Designing a small binder for bacterial ribosomal protein uL18

A lone tyrosine sits on a strand in this site on uL18, a protein of the large ribosomal subunit. Nearby loops offer a leucine, a proline and several charged side chains.

Target sequence: MPKVDRDKRRKIRHKRIRSNIRGTSNKPRVYVKKSNRHIYAQAIDDIHNETIAATSSLSPEIDEEVDNATIENAKKVGSLMASELLEEGYEKIVFDRGGYPYHGQVKALADQMREEGLDF

Starting binder, a 91-residue miniprotein: MSEEEKIKIKAAKERLIAQIKVLIRAYKQGGISAEDLLNAVPVLDPLVKAISVYPEVVEKYEEFKSLPFTEENLKKKIEILKEMLKLLESQ

Folding the sequences together gives this model.
């Protein structure tokens, strides 16, 4: 197998995504990142270089064994992100899949945010 | 300082304590990397900002961030988080 790891390939894809996606103060960019055991979501206003909200599967609300519930943890991360954004009055976002394929955990996170009422 | 401000600071302090405990527990279980600690910064930043009245905690947090996020420093970063926890719980 080539020595170029999957994280470098993901970052290349993310650079392409970032060239076409920007968050604003009324439509923040929700950026997804994954590690071996955890999933992260961060809402960003790219115009002001501000983080509006951040959450992950490493939060007190989610504190579950990661290997057995990764789709469930992604749904919980999506729910927490949506709750924070809706509480602050945000209704629309731009979803940034972070260079990951749109399925599994990433899709579950996004689907949950839509179910909670975010428009994207 | 108003009563409303005191309530908000107490809530942020309790939230920060809970967040740090989750990170320390994940480390003990072998479930956390230096990258995971770097990715926790966006979560930790607003909590520490909300308790800026505790300068010793803020100073420790700046020490946490200034240490490079590498696997070689992982244990040292967790020790800094434990020191922050001790300061927070001593209030």
């Amino acid at each position: 197998m080539p020595k170029v790891d999957r994280d470098k390939r993901r970052k290349i894809r993310h650079k392409r995504i970032r060239s076409n996606i920007r968050g604003t103060s009324n439509k923040p960019r929700v950026y997804v990142k994954k590690s071996n055991r955890h999933i992260y979501a961060q809402a960003i206003d790219d115009i002001h270089n501000e983080t509006i909200a951040a959450t992950s599967s490493l939060s007190p609300e989610i504190d579950e064994e990661v290997d057995n519930a990764t789709i469930e943890n992604a749904k919980k991360v999506g729910s927490l992100m949506a709750s924070e954004l809706l509480e602050e009055g945000y209704e629309k976002i731009v979803f940034d899949r972070g260079g990951y394929p749109y399925h599994g955990q990433v899709k579950a996170l996004a689907d949950q945010m839509r179910e909670e009422g975010l428009d994207f | 300082m108003s009563e409303e401000e005191k309530i908000k600071i107490k809530a942020a302090k309790e939230r920060l304590i809970a967040q740090i405990k989750v990170l320390i527990r994940a480390y003990k279980q072998g479930g956390i990397s230096a990258e995971d600690l770097l990715n926790a910064v966006p979560v930790l930043d607003p909590l520490v900002k909300a308790i800026s009245v505790y300068p010793e905690v803020v100073e420790k947090y700046e020490e946490f961030k200034s240490l490079p996020f590498t696997e070689e420093n992982l244990k040292k970063k967790i020790e800094i988080l434990k020191e922050m926890l001790k300061l927070l719980e001593s209030q």

All structures and changes in binding described here come from computation, with nothing measured at the bench. Each round makes substitutions in the running best binder and is compared with it.

Round 1. Q: Binder R25, in helix 1, forms a salt bridge with target D63. Binder E35, in helix 2, pairs with target K33 but lies near the like-charged D7. What do R25Q and E35N do together?
A: Predicted affinity is far lower, and no reliable pose emerges. Removing both salt bridges may be the cause, though their effects cannot be separated.

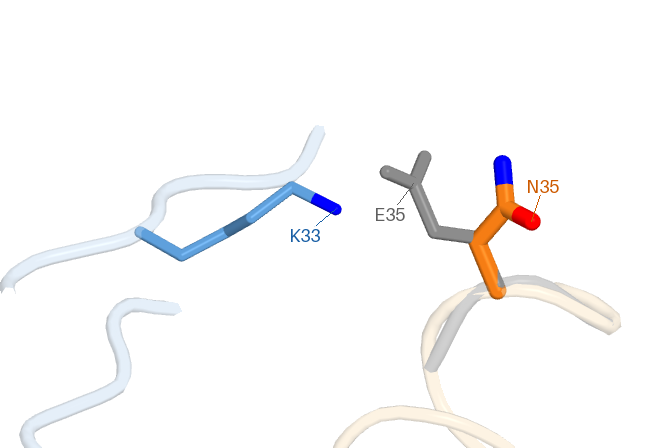
E35N is overlaid on the earlier pose near target K33, with the old side chain gray, the new one orange and target residues blue. Throughout, dashed lines are the polar contacts of just the one model drawn; some don't hold up in repeat predictions, and the text doesn't count them.

Round 2. Q: In binder helix 1, R15 rests on target P60 and pairs with E61, while Q19 hydrogen-bonds to the backbone of target L58. What follows from R15Q with Q19W?
A: The variant is predicted to bind much worse and has no dependable placement. Lost charge, a bulky ring in place of an amide, or both could be responsible.

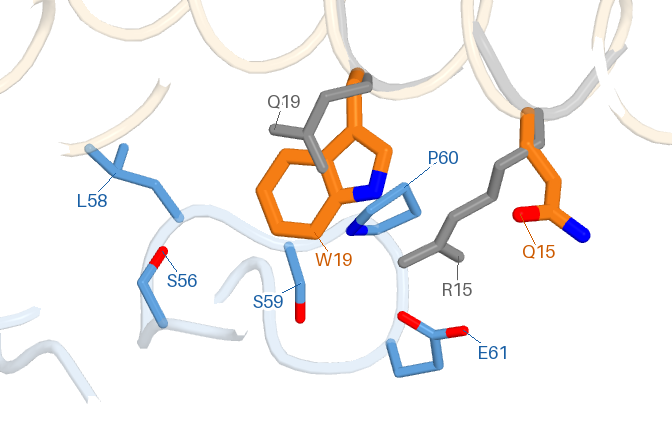
Q19W and R15Q are overlaid on the earlier pose beside target L58, P60 and E61.

Round 3. Q: Binder A11, in helix 1, has no steady target contact, and loop residue G31 makes a backbone hydrogen bond to target H38. How do A11K and G31R fare?
A: The pair comes out ahead in the prediction and joins the running best. R31 keeps the backbone bond, leans on target R37 and forms a salt bridge with D63, while K11 makes no lasting contact. Added positive charge may suit this acidic neighborhood, but neither substitution is tested alone.

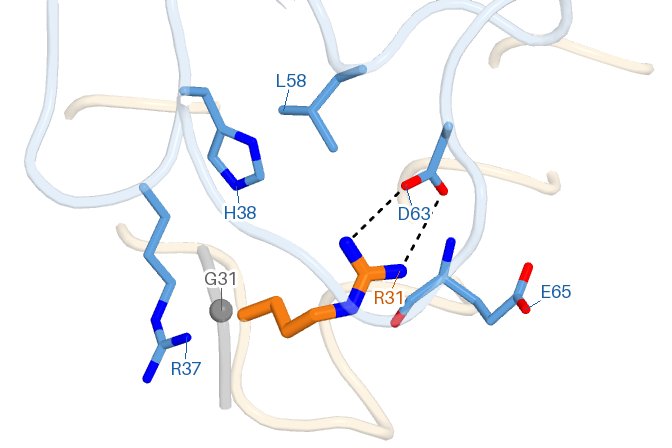
G31R is shown with target R37, H38, D63 and E65.

Round 4. Q: Binder loop residue I32 lies against target L58. What happens with I32V?
A: The substitution is predicted to be neutral and is not kept. Valine only grazes L58, which suggests that close packing from this position matters little.

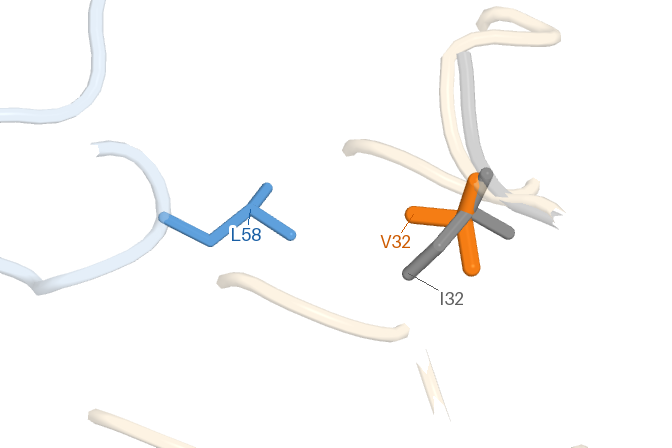
I32V is shown beside target L58.

Round 5. Q: Binder Q19 bonds to the target L58 backbone. N39, in binder helix 2, hydrogen-bonds to target K33 and presses against K33 and Y40. What about Q19S with N39S?
A: Predicted affinity is lower. S19 loses the backbone bond and just brushes target P60. S39 retains the hydrogen bond and the Y40 contact, while binder E35 now packs against K33. Serine may be too short at either position, or both.

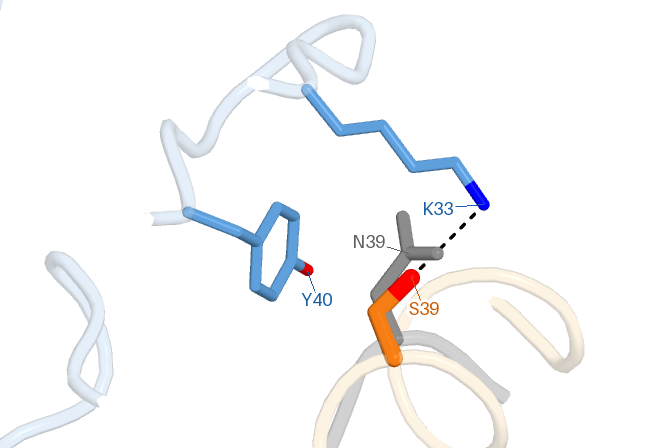
N39S is shown with target K33 and Y40.

Round 6. Q: Binder R15 forms a salt bridge with target E61. What does R15L do alone?
A: It is predicted to be deleterious. The binder shifts, leaving L15 only lightly against target T51 and I52. Binder A18 and V22 leave target P60, and Q19 moves its backbone bond from target L58 to A54. The arginine's charge plausibly helps position helix 1.

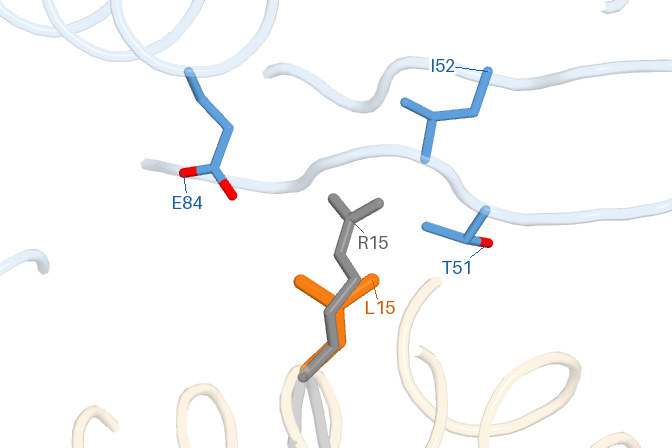
R15L is shown with target T51, I52 and E84, the old binder overlaid on the new pose.

Round 7. Q: Binder D36, in helix 2, hydrogen-bonds to target S35 and Y40. How does D36L compare?
A: It falls far behind in the prediction, with no trustworthy pose. Leucine is similar in shape to aspartate but cannot accept hydrogen bonds, so it probably leaves both target hydroxyls without their partner.

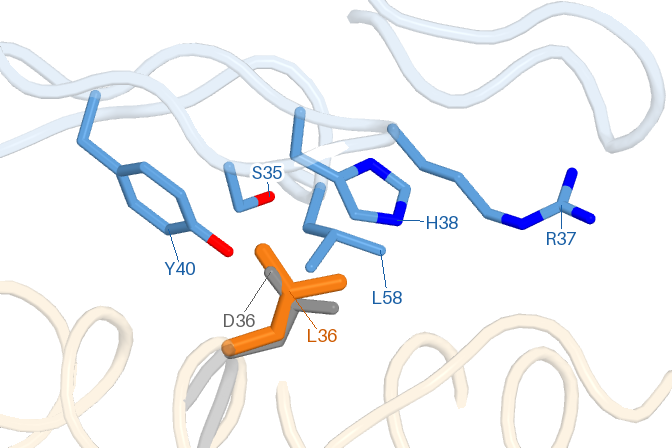
D36L is overlaid on the earlier pose near target S35, H38 and Y40.

Round 8. Q: Binder P46, in helix 2, makes no consistent target contact. What comes of P46L?
A: It is predicted to bind better and becomes the running best. Leucine settles onto target strand residues T51, A53 and A54, although binder I32 and N39 lose their packing against target L58 and K33, respectively. Covering these small side chains likely buries nonpolar surface, and replacing proline may also steady the helix.

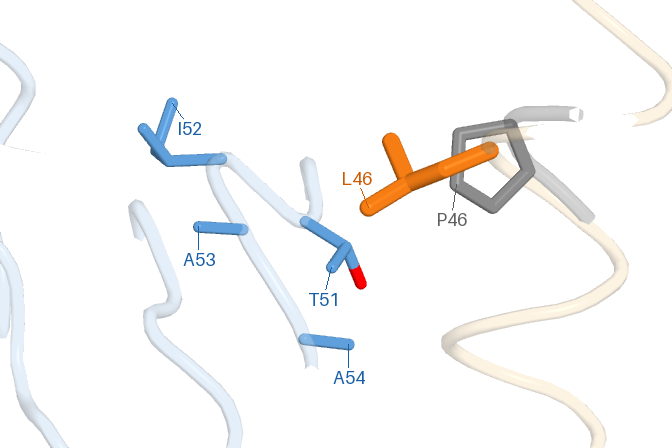
P46L is shown with target T51, I52, A53 and A54.

Round 9. Q: Binder L46 now covers target T51, A53 and A54. What is the effect of L46F?
A: Predicted affinity is much lower, so leucine stays. Phenylalanine contacts target I52 and A53 but gives up T51 and A54. The rigid ring seems to fit this surface less well than a branched aliphatic chain.

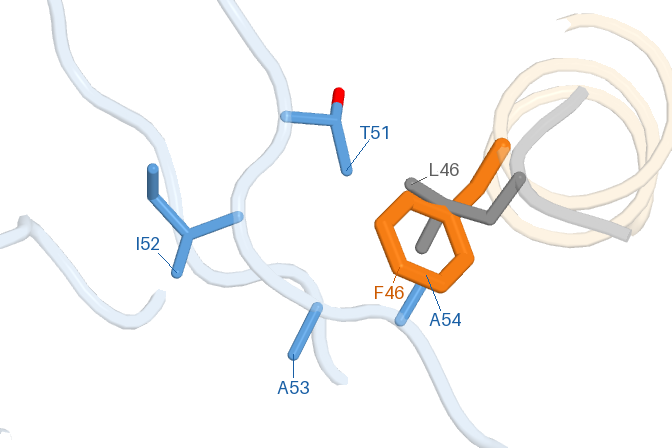
L46F is shown against target T51, I52, A53 and A54.

Round 10. Q: Binder A40, in helix 2, scarcely reaches target Y40. How does A40M turn out?
A: It is predicted to be beneficial and is carried forward. Methionine contacts both target Y40 and L58, so its flexible, nonpolar chain probably fills space that alanine leaves empty. Elsewhere, binder R15 pairs with target E84, L23 meets target L58, and R25 rests on target E65.

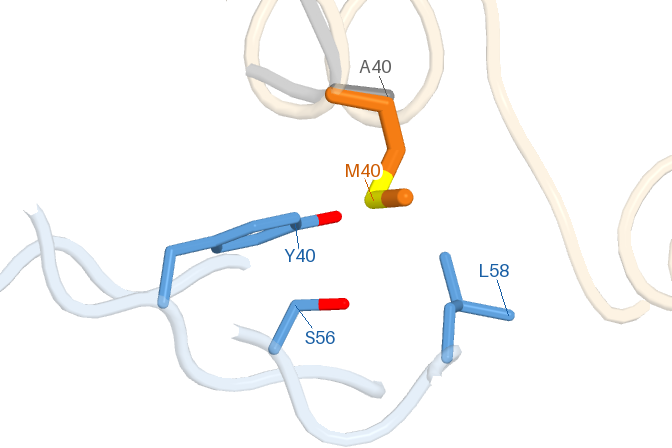
A40M is shown with target Y40, S56 and L58.

Round 11. Q: Binder R31 bonds through its backbone to target H38, pairs with D63 and lies against E65. What does R31Q change?
A: Predicted affinity is about the same, and arginine is retained. Glutamine keeps the backbone bond and leans on target R37. Both R31's and binder R25's salt bridges to target D63 disappear, suggesting that these pairings are dispensable here.

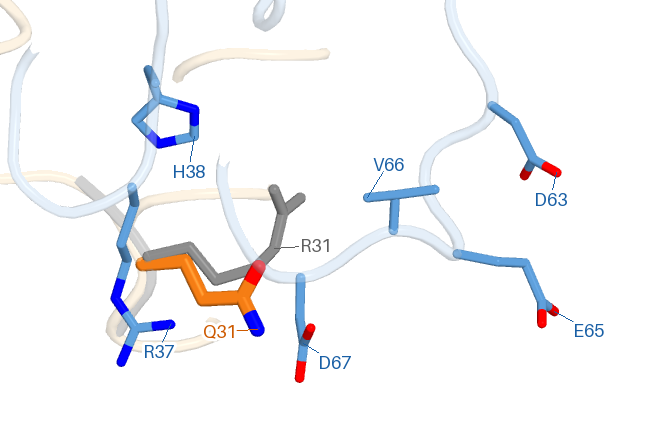
R31Q is shown with target R37, H38, D63 and E65.

Round 12. Q: Binder D36 hydrogen-bonds to target S35 and Y40 and also sits against H38. What happens with D36A?
A: The variant is predicted to bind worse. Alanine makes only faint contact with target H38 and Y40. Since both small and larger nonpolar replacements fall behind, the lost hydrogen bonds are the likely explanation.

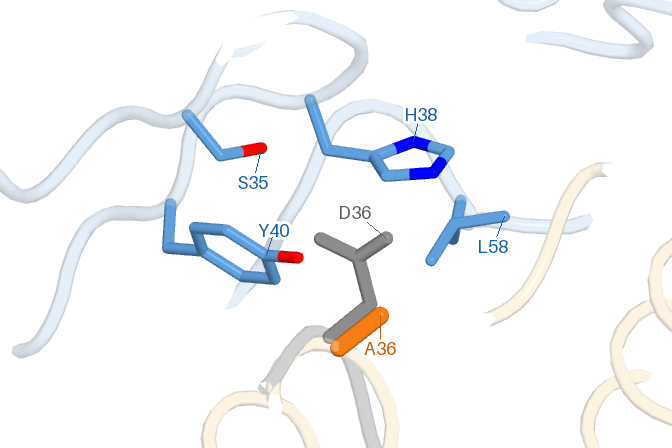
D36A is shown with target S35, H38 and Y40.

Round 13. Q: Binder R25 forms salt bridges with target D63 and E65 and packs against the latter. How does R25H fare?
A: It is predicted to be strongly deleterious. The binder moves, histidine merely skims target P60, and the links from binder R15 to target E84 and Q19 to target L58 are lost. Shorter and mostly uncharged, histidine probably cannot hold the acidic loop as arginine does.

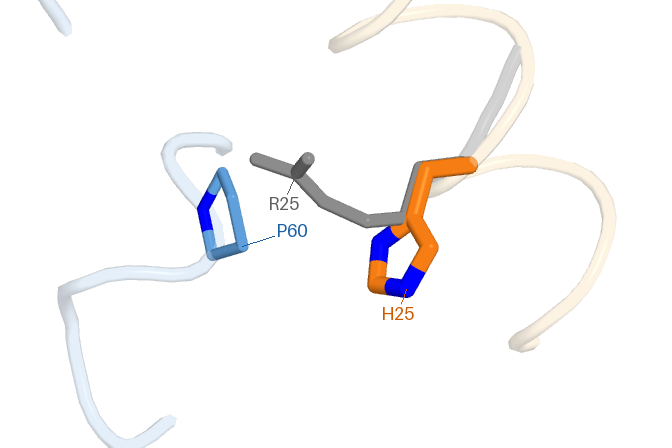
R25H is shown near target P60, the old binder overlaid on the new pose.

Round 14. Q: Binder N39 hydrogen-bonds to target K33 and contacts both K33 and Y40. What follows from N39D?
A: It comes out far behind in the prediction. Aspartate forms a salt bridge with K33 and still touches Y40, yet the pose shifts and helix 1 loses contacts with target L58, P60 and E84. The local contacts do not explain this, though another negative charge beside binder E35 and D36 may be unfavorable.

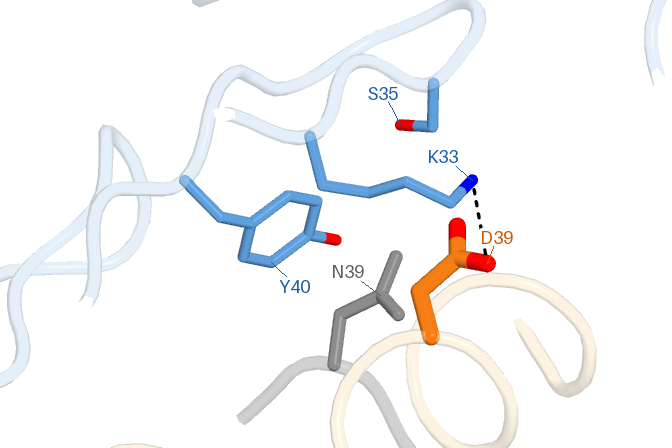
N39D is shown with target K33, S35 and Y40.

Round 15. Q: Binder R31 still engages target H38, D63 and E65. What about R31K?
A: The prediction shows little change, and the running best stands. Lysine keeps the H38 backbone bond and rests on target R37, without pairing with D63. As with glutamine, the particular side-chain contacts appear to matter little.

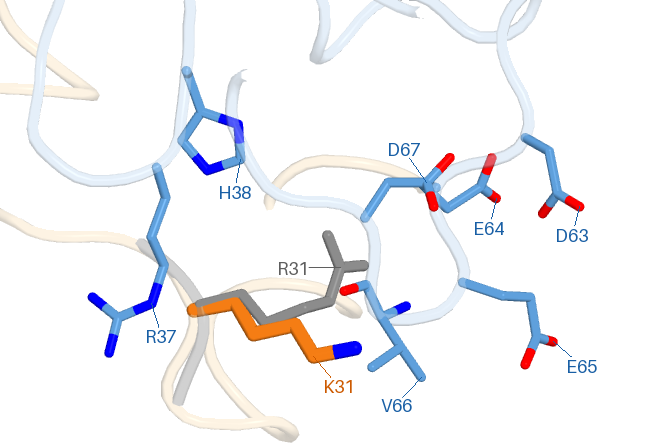
R31K is shown with target R37, H38, D63 and E65.

Round 16. Q: Binder R31 contacts target H38, D63 and E65, while D36 engages target S35, H38 and Y40. What results from reversing both charges with R31E and D36R?
A: Predicted affinity is far lower. E31 loses the backbone bond and lies near the like-charged target E64, while R36 lies against target R37 without aspartate's hydrogen bonds. Repulsion and lost bonds may both contribute, and neither substitution can be singled out.

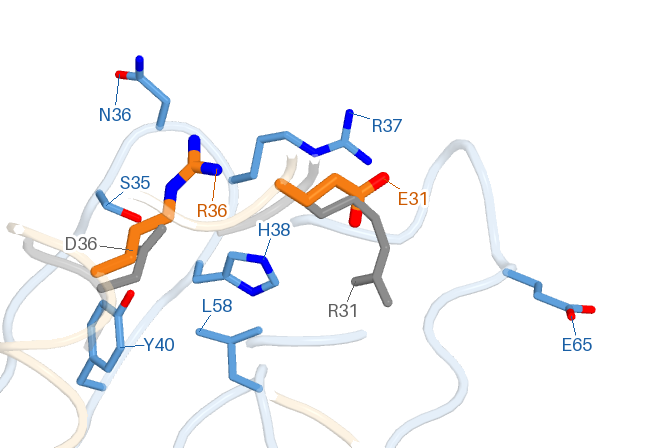
D36R and R31E are shown with target S35, R37, H38, Y40 and E65.

The best design overall comes from round 10 and carries A11K, G31R, A40M and P46L. It is predicted to bind far better than the start, with a confidently modelled interface.

Final binder: MSEEEKIKIKKAKERLIAQIKVLIRAYKQGRISAEDLLNMVPVLDLLVKAISVYPEVVEKYEEFKSLPFTEENLKKKIEILKEMLKLLESQ

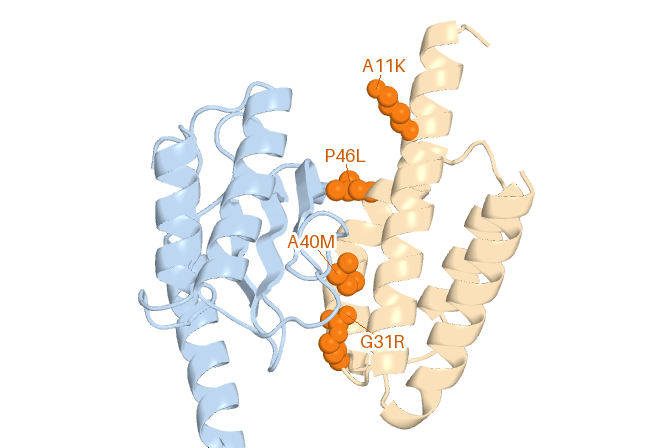
The final complex shows the target in pale blue, the binder in pale orange and the substituted side chains as orange spheres.

What does this target want? The predictions favor nonpolar side chains of suitable size on binder helix 2: methionine at 40 against target Y40 and L58, and leucine at 46 over the strand around target A53. Beside them, they favor aspartate at 36 for the target S35 and Y40 hydroxyls, and neutral asparagine at 39 for target K33.

On helix 1, they favor arginines at 15 and 25, facing target E84 and the D63 and E65 loop. Between these, binder A18, Q19, V22 and L23 cover target L58 and P60, with Q19 bonding to the backbone, though none is tested alone. The binder's loop is more forgiving, accepting arginine, lysine or glutamine at 31 and isoleucine or valine at 32.

The predictions argue against nonpolar residues at 36, aspartate at 39, phenylalanine at 46, leucine at 15, histidine at 25, and reversing the charges at 31 and 36 together.